# Swapping side chains on a minibinder for C8orf82

A phenylalanine on a helix marks this site on human UPF0598 protein C8orf82, the target of a 92-residue minibinder. All structures and binding effects described here come from prediction, not measurement.

Target: MWPPCGTLRTLALARSRGARACSGDGGVSYTQGQSPEPRTREYFYYVDHQGQLFLDDSKMKNFITCFKDPQFLVTFFSRLRPNRSGRYEAAFPFLSPCGRERNFLRCEDRPVVFTHLLTADHGPPRLSYCGGGEALAVPFEPARLLPLAANGRLYHPAPERAGGVGLVRSALAFELSACFEYGPGAPALPSHVRWQGRRLALTMDLAPLLLAARSP

Starting binder: DDDDEEALKELERKYMEELERAFQQLLREIEAVAAAAGGGPASSASIAKLPLRIIIFRRLGKDNAKDVGSEEVKEELREKLAELRAAVAALQ

A model of the two together, with the target as the first chain:
């Protein structure tokens, strides 16, 4: 099957306002579409806290300017892996290869951002991420939710290839926060989650992964 | 374009000021309810649920600041704020 890697990116590059981009907010120098080797092209992307994907050098990063095509998003995020290419690893920790293209990714927080809870009458719930619907989804594991009071964010297990930990988009995090129960103490910390009539102890097993990801 | 950009920045600035005021007011209201309740077990459990939810609400507001021109975003935030205010009121 022929991957649709180039078409929507080409349209996005053509619609970009202003001069050629030399660097994004990552503080490194690059050119979109650069070719450091024959028949290789490199592109640079950014994913925000809403799970929206942009060209890294886009002047405006909002719901109007993000990539929206589901097939493109599924292709991009399903191939996502740690950047071990030897190029731009510090500034762009993730890579989504497409043929001979290297598509570098950096993130506001995590490369996986869960946007919707997918429920069915007779199946376990799933969390979908980054606009991929059922094609980009994981089983919902309420006991493994990790709230982090310091930044007001909520985290959940994500595919290992994409860093193992994903961000729950804040609108969804607010809805899920209604399900937490708290232990004694001041300040009271979440200890359990109530889900589908069950009271589940929070495991907190994502905390070490998250702390490691945040260490400079 | 420059005029539109500056108008959006000012709208965003006012929005962030309102968000911060609402956040601080919710915290003050919880502190008052906690002080009046005297620390009973049922009251403590009900109060314990609110601070994290309020912190997450503030994050939600911050995360939507770039979209303050959207009535949909504003309405969502009003609904969530109303939900939190109702929860605080129910403790009194």
């Amino acid at each position: 099957m022929w991957p649709p890697c180039g078409t929507l990116r080409t349209l996005a590059l053509a619609r970009s306002r202003g001069a050629r981009a030399c660097s994004g907010d990552g503080g490194v120098s690059y050119t979109q579409g650069q070719s450091p080797e024959p028949r290789t092209r490199e592109y640079f992307y950014y994913v925000d806290h809403q799970g929206q994907l942009f060209l890294d050098d886009s002047k405006m990063k909002n719901f109007i300017t993000c990539f929206k095509d589901p097939q493109f998003l599924v292709t991009f995020f399903s191939r996502l892996r740690p950047n071990r290419s030897g190029r731009y690893e510090a500034a762009f920790p993730f890579l989504s290869p497409c043929g001979r293209e290297r598509n570098f990714l950096r993130c506001e927080d995590r490369p996986v951002v869960f946007t919707h809870l997918l429920t069915a009458d007779h199946g376990p719930p799933r969390l979908s991420y980054c606009g991929g619907g059922e094609a980009l989804a994981v089983p919902f594991e309420p006991a493994r939710l990790l709230p982090l009071a310091a930044n007001g964010r909520l985290y959940h297990p994500a595919p290992e290839r994409a860093g193992g930990v994903g961000l729950v988009r804040s609108a969804l995090a607010f809805e899920l926060s209604a399900c937490f129960e708290y232990g004694p103490g001041a300040p009271a910390l979440p200890s359990h989650v109530r889900w589908q009539g069950r009271r589940l102890a929070l495991t907190m097993d994502l905390a070490p992964l998250l702390l490691a990801a945040r260490s400079p | 374009d420059d005029d539109d950009e500056e108008a959006l920045k000012e709208l965003e600035r006012k929005y962030m000021e309102e968000l911060e005021r609402a956040f601080q007011q919710l915290l003050r209201e919880i502190e008052a309810v906690a002080a009046a309740a005297g620390g009973g077990p049922a009251s403590s459990a009900s109060i314990a649920k609110l601070p994290l939810r309020i912190i997450i609400f503030r994050r939600l507001g911050k995360d939507n600041a770039k979209d303050v021109g959207s009535e949909e975003v504003k309405e969502e935030l009003r609904e969530k704020l109303a939900e939190l205010r109702a929860a605080v009121a129910a403790l009194q």

The binder's helix 2 lies across that phenylalanine, target F174. Each mutant is built from the incumbent, the best design so far. Residues belong to the binder unless marked as the target's.

## Mutant 1

R59, in helix 2, hydrogen-bonds to target N151's backbone and touches target G152 and R153; E71 lacks steady contact. Does R59Q with E71K affect binding?

Result: It isn't predicted to. Q59 keeps only target G152; relief from the like-charged target R153 may offset the lost bond.

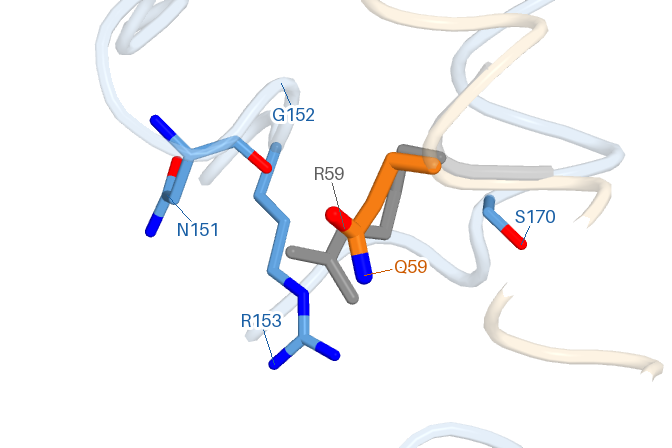
R59Q (old side chain gray, new orange) with target N151, G152, R153 and S170 (blue). Only one of the repeated predictions is pictured each time, with dashes for its possible hydrogen bonds; only those that persist from model to model count as bonds in the text.

## Mutant 2

What happens if R59Q comes instead with A87K, off the interface in helix 3?

Result: Modelled binding is roughly unchanged. Q59 touches target N151 and G152, while K87 finds no partner.

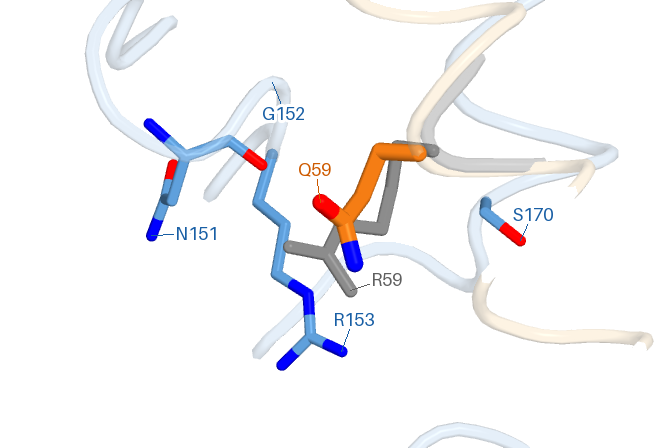
R59Q with target N151, G152, R153 and S170.

## Mutant 3

L60, in helix 2, rests on target S170 and A171; R78 has no steady partner. Is L60M with R78E better, worse or the same?

Result: Slightly better in prediction, and it becomes the incumbent. M60 touches the same residues and E78 none, so contacts don't explain the gain.

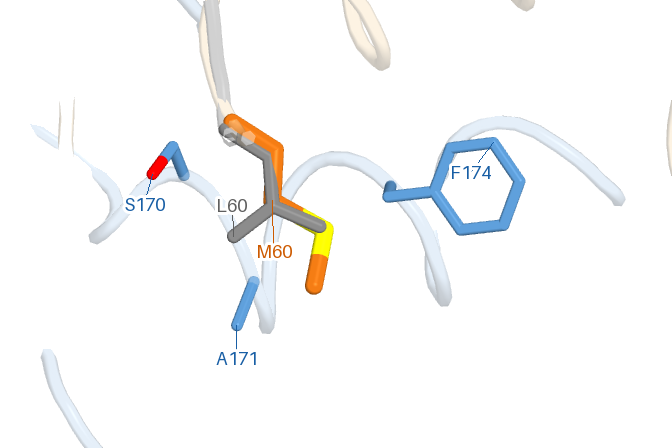
L60M with target S170, A171 and F174.

## Mutant 4

K66, in helix 2, hydrogen-bonds to target K61's backbone; A42 sits unengaged in a loop. Would A42S with K66R raise or lower binding?

Result: Lower it, the model predicts. R66 keeps that bond and adds a salt bridge to target D48, but N64 and K80 lose polar links to target Q50 and E175, which may cost more.

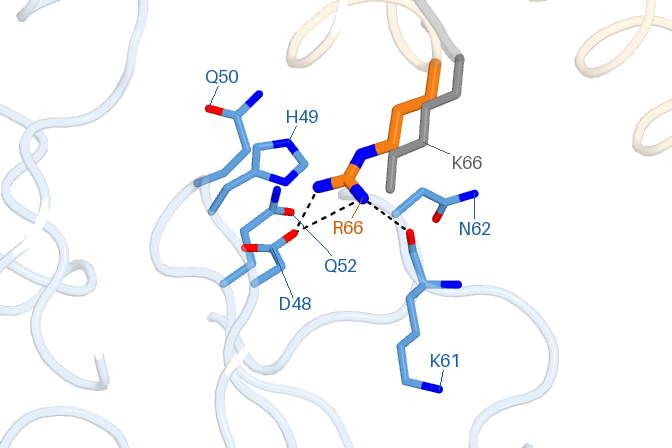
K66R with target D48, K61 and N62.

## Mutant 5

In helix 2, I56 lies against target A173 and F174, and D67 grazes target F63. Does I56H with D67F affect binding?

Result: Not appreciably in the model. H56 hydrogen-bonds to target G152's backbone and F67 settles against target F63 and its neighbours. Losses at L52, R59 and D63 may cancel these gains.

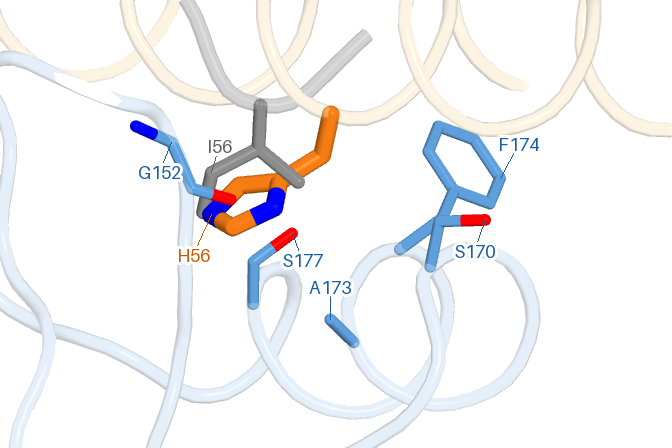
I56H with target G152, A173, F174 and S177.

## Mutant 6

I55, in helix 2, skims target A149 and G152; E83, in helix 3, touches target F174. What happens with I55Q and E83Q?

Result: Predicted binding hardly moves. Both glutamines make only glancing contact, suggesting tolerant edge positions.

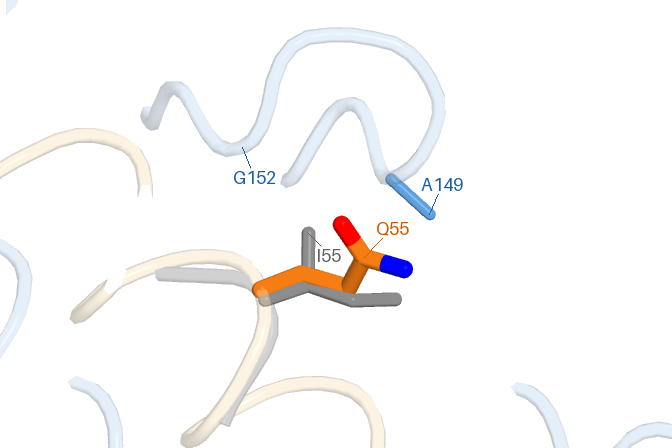
I55Q with target A149 and G152.

## Mutant 7

In helix 2, L52 nestles among target P147, A149, Y182 and P190; R53 hydrogen-bonds to target S177 and F174's backbone. Is L52W with R53M better, worse or the same?

Result: Worse, by prediction. W52 reaches further and bonds to target S177, but M53 loses arginine's hydrogen bonds and D63 loses its own to target S170. Added bulk, lost bonds or both could be responsible.

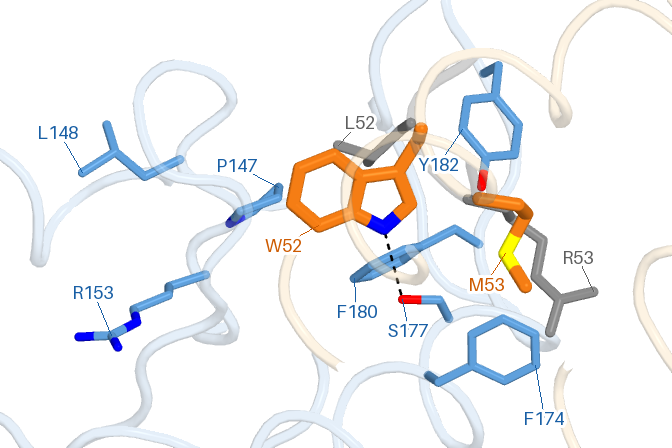
L52W and R53M with target P147, F174, S177 and Y182.

## Mutant 8

R53, I56 and helix 3's K80 all touch target F174, and K80 pairs with target E175. Would R53W, I56L and K80Y raise or lower binding?

Result: Predicted binding falls sharply. The binder cannot be placed reliably, so new contacts are unknown. Losing R53's bonds is a plausible cause, though no swap is isolated.

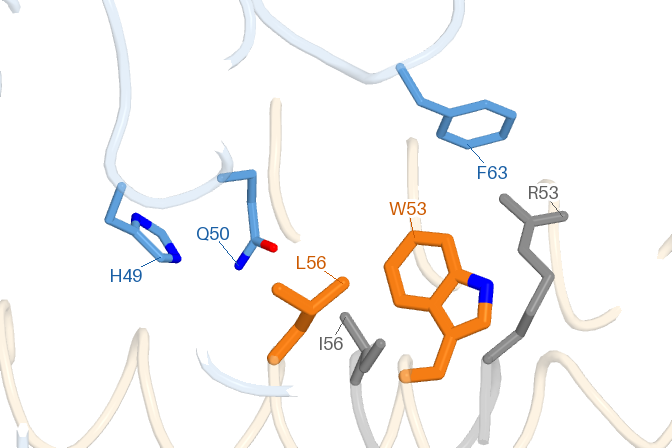
R53W and I56L, with the old binder overlaid on the new pose, and target H49, Q50 and F63.

## Mutant 9

K80 touches target F174 and E175; K74, also in helix 3, lacks steady contact. Does K74E with K80Y affect binding?

Result: It seems to: predicted binding improves, making this the incumbent. Neither new residue holds the target, but the binder shifts, bringing helix 1's D4 and L8 onto target I64, and A22 onto target F174. That repositioning may explain the gain.

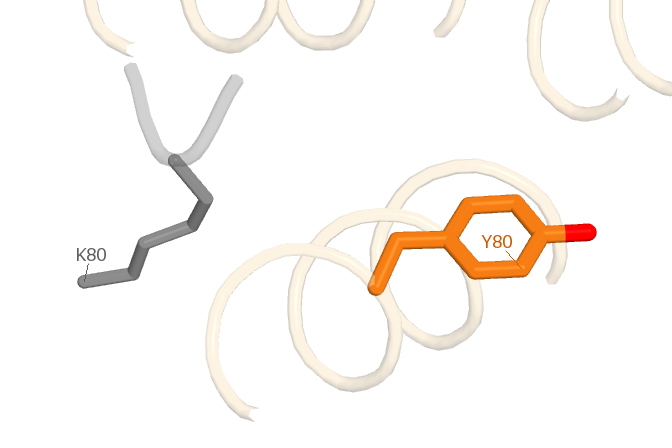
K80Y, with the old binder overlaid on the new pose and no target residue near enough to draw.

## Mutant 10

In helix 2, P51 is unengaged, R59 still lies near target R153, and M60 touches target S170, A171 and F174. What happens with P51E, R59Q and M60L?

Result: Modelled binding improves slightly, and all three carry forward. E51 makes no steady contact, Q59 meets target R153 without repulsion, and L60 releases target F174. K49 gains a bond to target A178's backbone, perhaps because removing proline regularizes the helix.

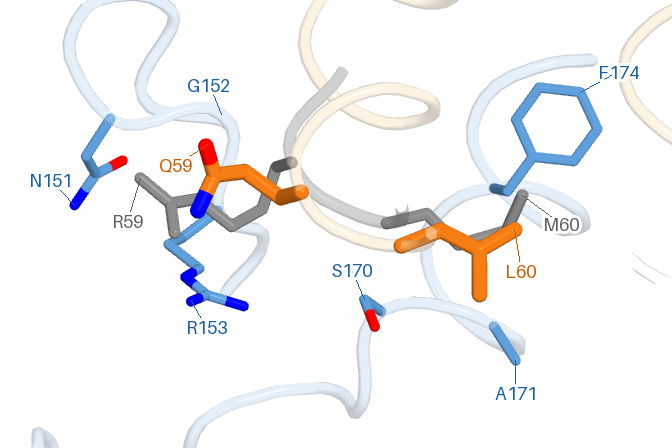
R59Q and M60L with target G152, R153, S170, A171 and F174.

## Mutant 11

In helix 1, D4 pairs with target R15 and touches target I64; A22 and L26 meet target F174. Is D4V with A22W and L26M better, worse or the same?

Result: About the same, as computed. V4 trades the salt bridge for contact with target M60, while W22 and M26 stay on target F174. Extra hydrophobic surface apparently adds little.

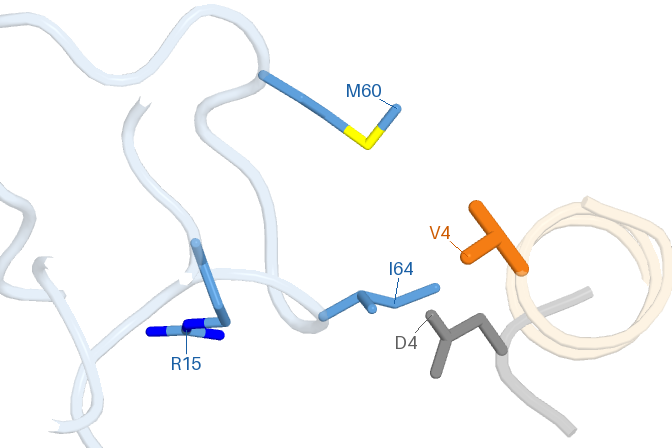
D4V with target R15, M60 and I64.

## Mutant 12

K49, in helix 2, hydrogen-bonds to the target backbone at A178 and F180; D4 pairs with target R15, and I56 covers target G152, A173 and F174. Would D4F, K49I and I56S raise or lower binding?

Result: Neither is expected. F4 touches target M60, I64 and T65, I49 retains target F180 and Y182, and S56 bonds to target F174's backbone. New contacts may balance lost ones.

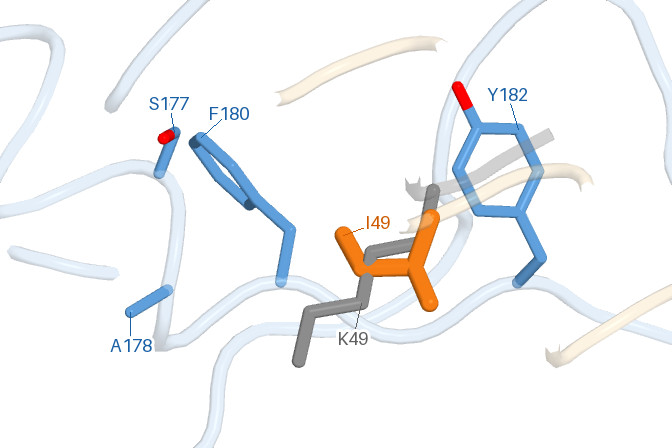
K49I with target S177, A178, F180 and Y182.

## Mutant 13

A7, in helix 1, brushes target F63 and I64; Q59 touches target G152 and R153. Does A7E with Q59R affect binding?

Result: No clear change is predicted. E7 leans on target F63. R59 regains its bond to target N151, possibly offset by repulsion from target R153.

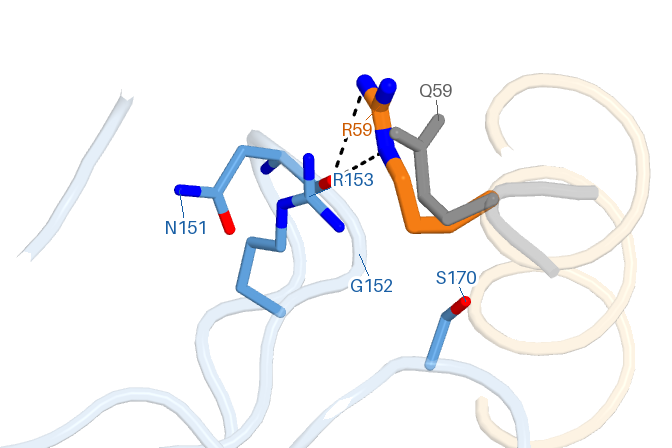
Q59R with target N151, G152, R153 and S170.

## Mutant 14

L8 rests on target I64, and Q59 on target G152 and R153. What happens with L8M and Q59N?

Result: Computed binding stays roughly level. M8 adds target F63, and N59 bonds to the target backbone at N151 and G152. Such bonds may merely replace those made with water.

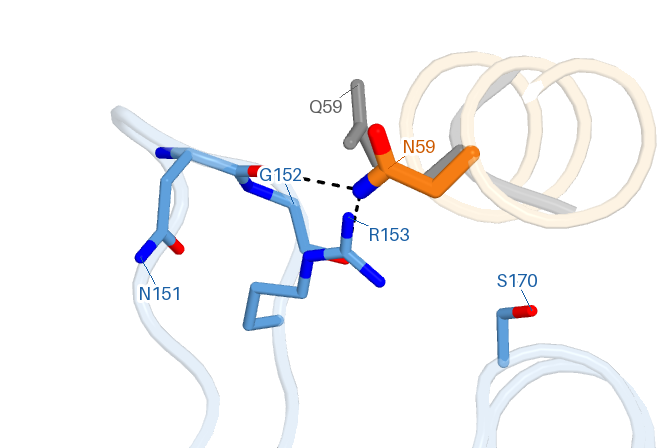
Q59N with target N151, G152, R153 and S170.

## Mutant 15

A35, in helix 1, is off the interface; A7 and Q59 sit as before. Is A7E with A35V and Q59R better, worse or the same?

Result: About the same in prediction. E7 touches target I64, V35 stays unengaged, and R59 repeats its apparent trade between bonding and repulsion.

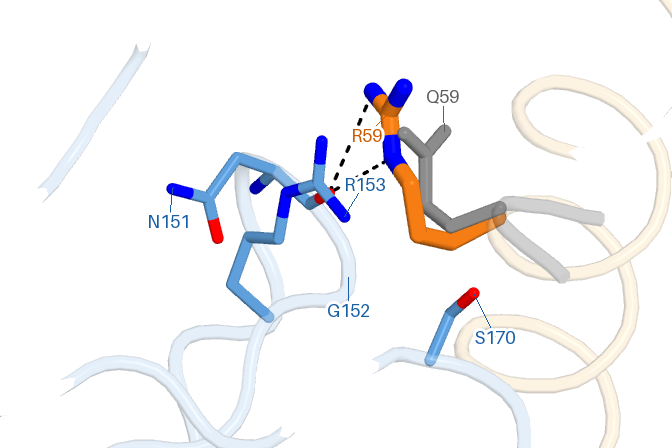
Q59R with target N151, G152, R153 and S170.

## Mutant 16

I56 covers target G152, A173 and F174, while Q59 meets target G152 and R153. Would I56F with Q59R raise or lower binding?

Result: It is expected to lower it. F56 reaches more residues, including target P147 and L154, and R59 bonds to target N151, but helix 1 loses contacts with target F63 and I64. Since earlier mutants tolerate Q59R, the large ring is the likelier cause, perhaps tilting the binder.

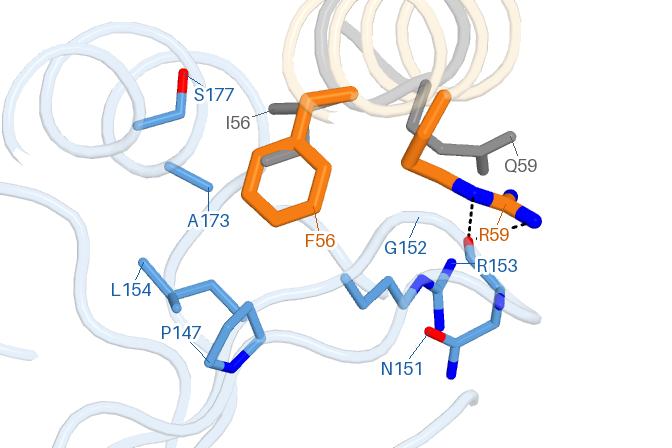
I56F and Q59R with target P147, N151, G152, R153, L154 and A173.

## Mutant 17

K66 only skirts target N62 and E108; L8 touches target I64, and Q59 target G152 and R153. Do L8M, Q59S and K66Y affect binding?

Result: They don't appear to in the model. M8 adds target N62, S59 bonds to the target backbone at N151 and G152, and Y66 meets target H49. Packing lost at L52 and I56 may offset this.

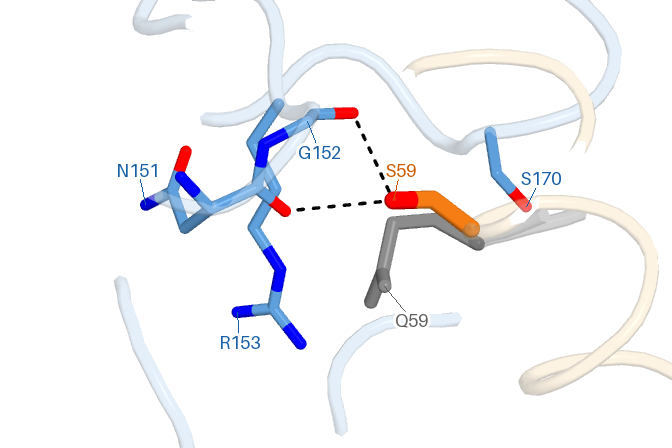
Q59S with target N151, G152, R153 and S170.

## What the target wants

The best design is mutant 10, predicted to bind far better than the start. It carries P51E, R59Q, K74E, R78E and K80Y, with leucine restored at 60.

Final binder: DDDDEEALKELERKYMEELERAFQQLLREIEAVAAAAGGGPASSASIAKLELRIIIFRQLGKDNAKDVGSEEVEEELEEYLAELRAAVAALQ

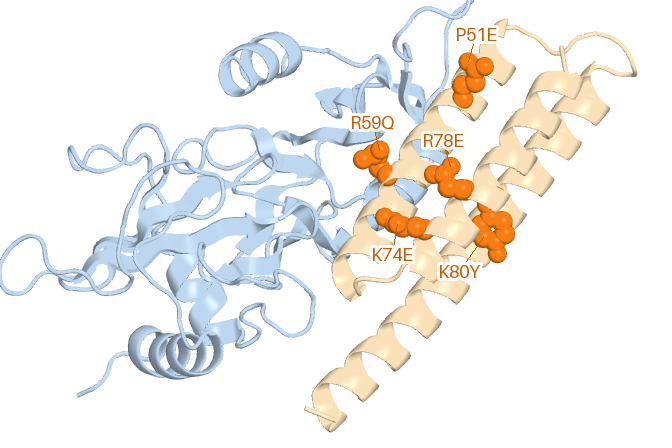
The final complex, target pale blue and binder pale orange, with side chains changed from the start as orange spheres.

The predictions favor an interface carried by helix 2. Medium-sized hydrophobic side chains suit it: L52 against target P147, F180 and Y182, I56 against target A173 and F174, and L60 against target S170 and A171. F57 and helix 1's A22 and L26 help enclose target F174, while L8 and L11 cover target I64 and F63.

The favored design also keeps polar anchors: R53 bonded to target S177 and F174's backbone, and D63 paired with target R153, though D63 is never swapped. Position 59 accepts several polar side chains, and positions 4, 49 and 55 appear tolerant.

Because swaps come in groups, individual blame remains an inference. Still, the predictions argue against phenylalanine at 56, combinations that replace R53 with a hydrophobic residue, and local gains that cost contacts elsewhere.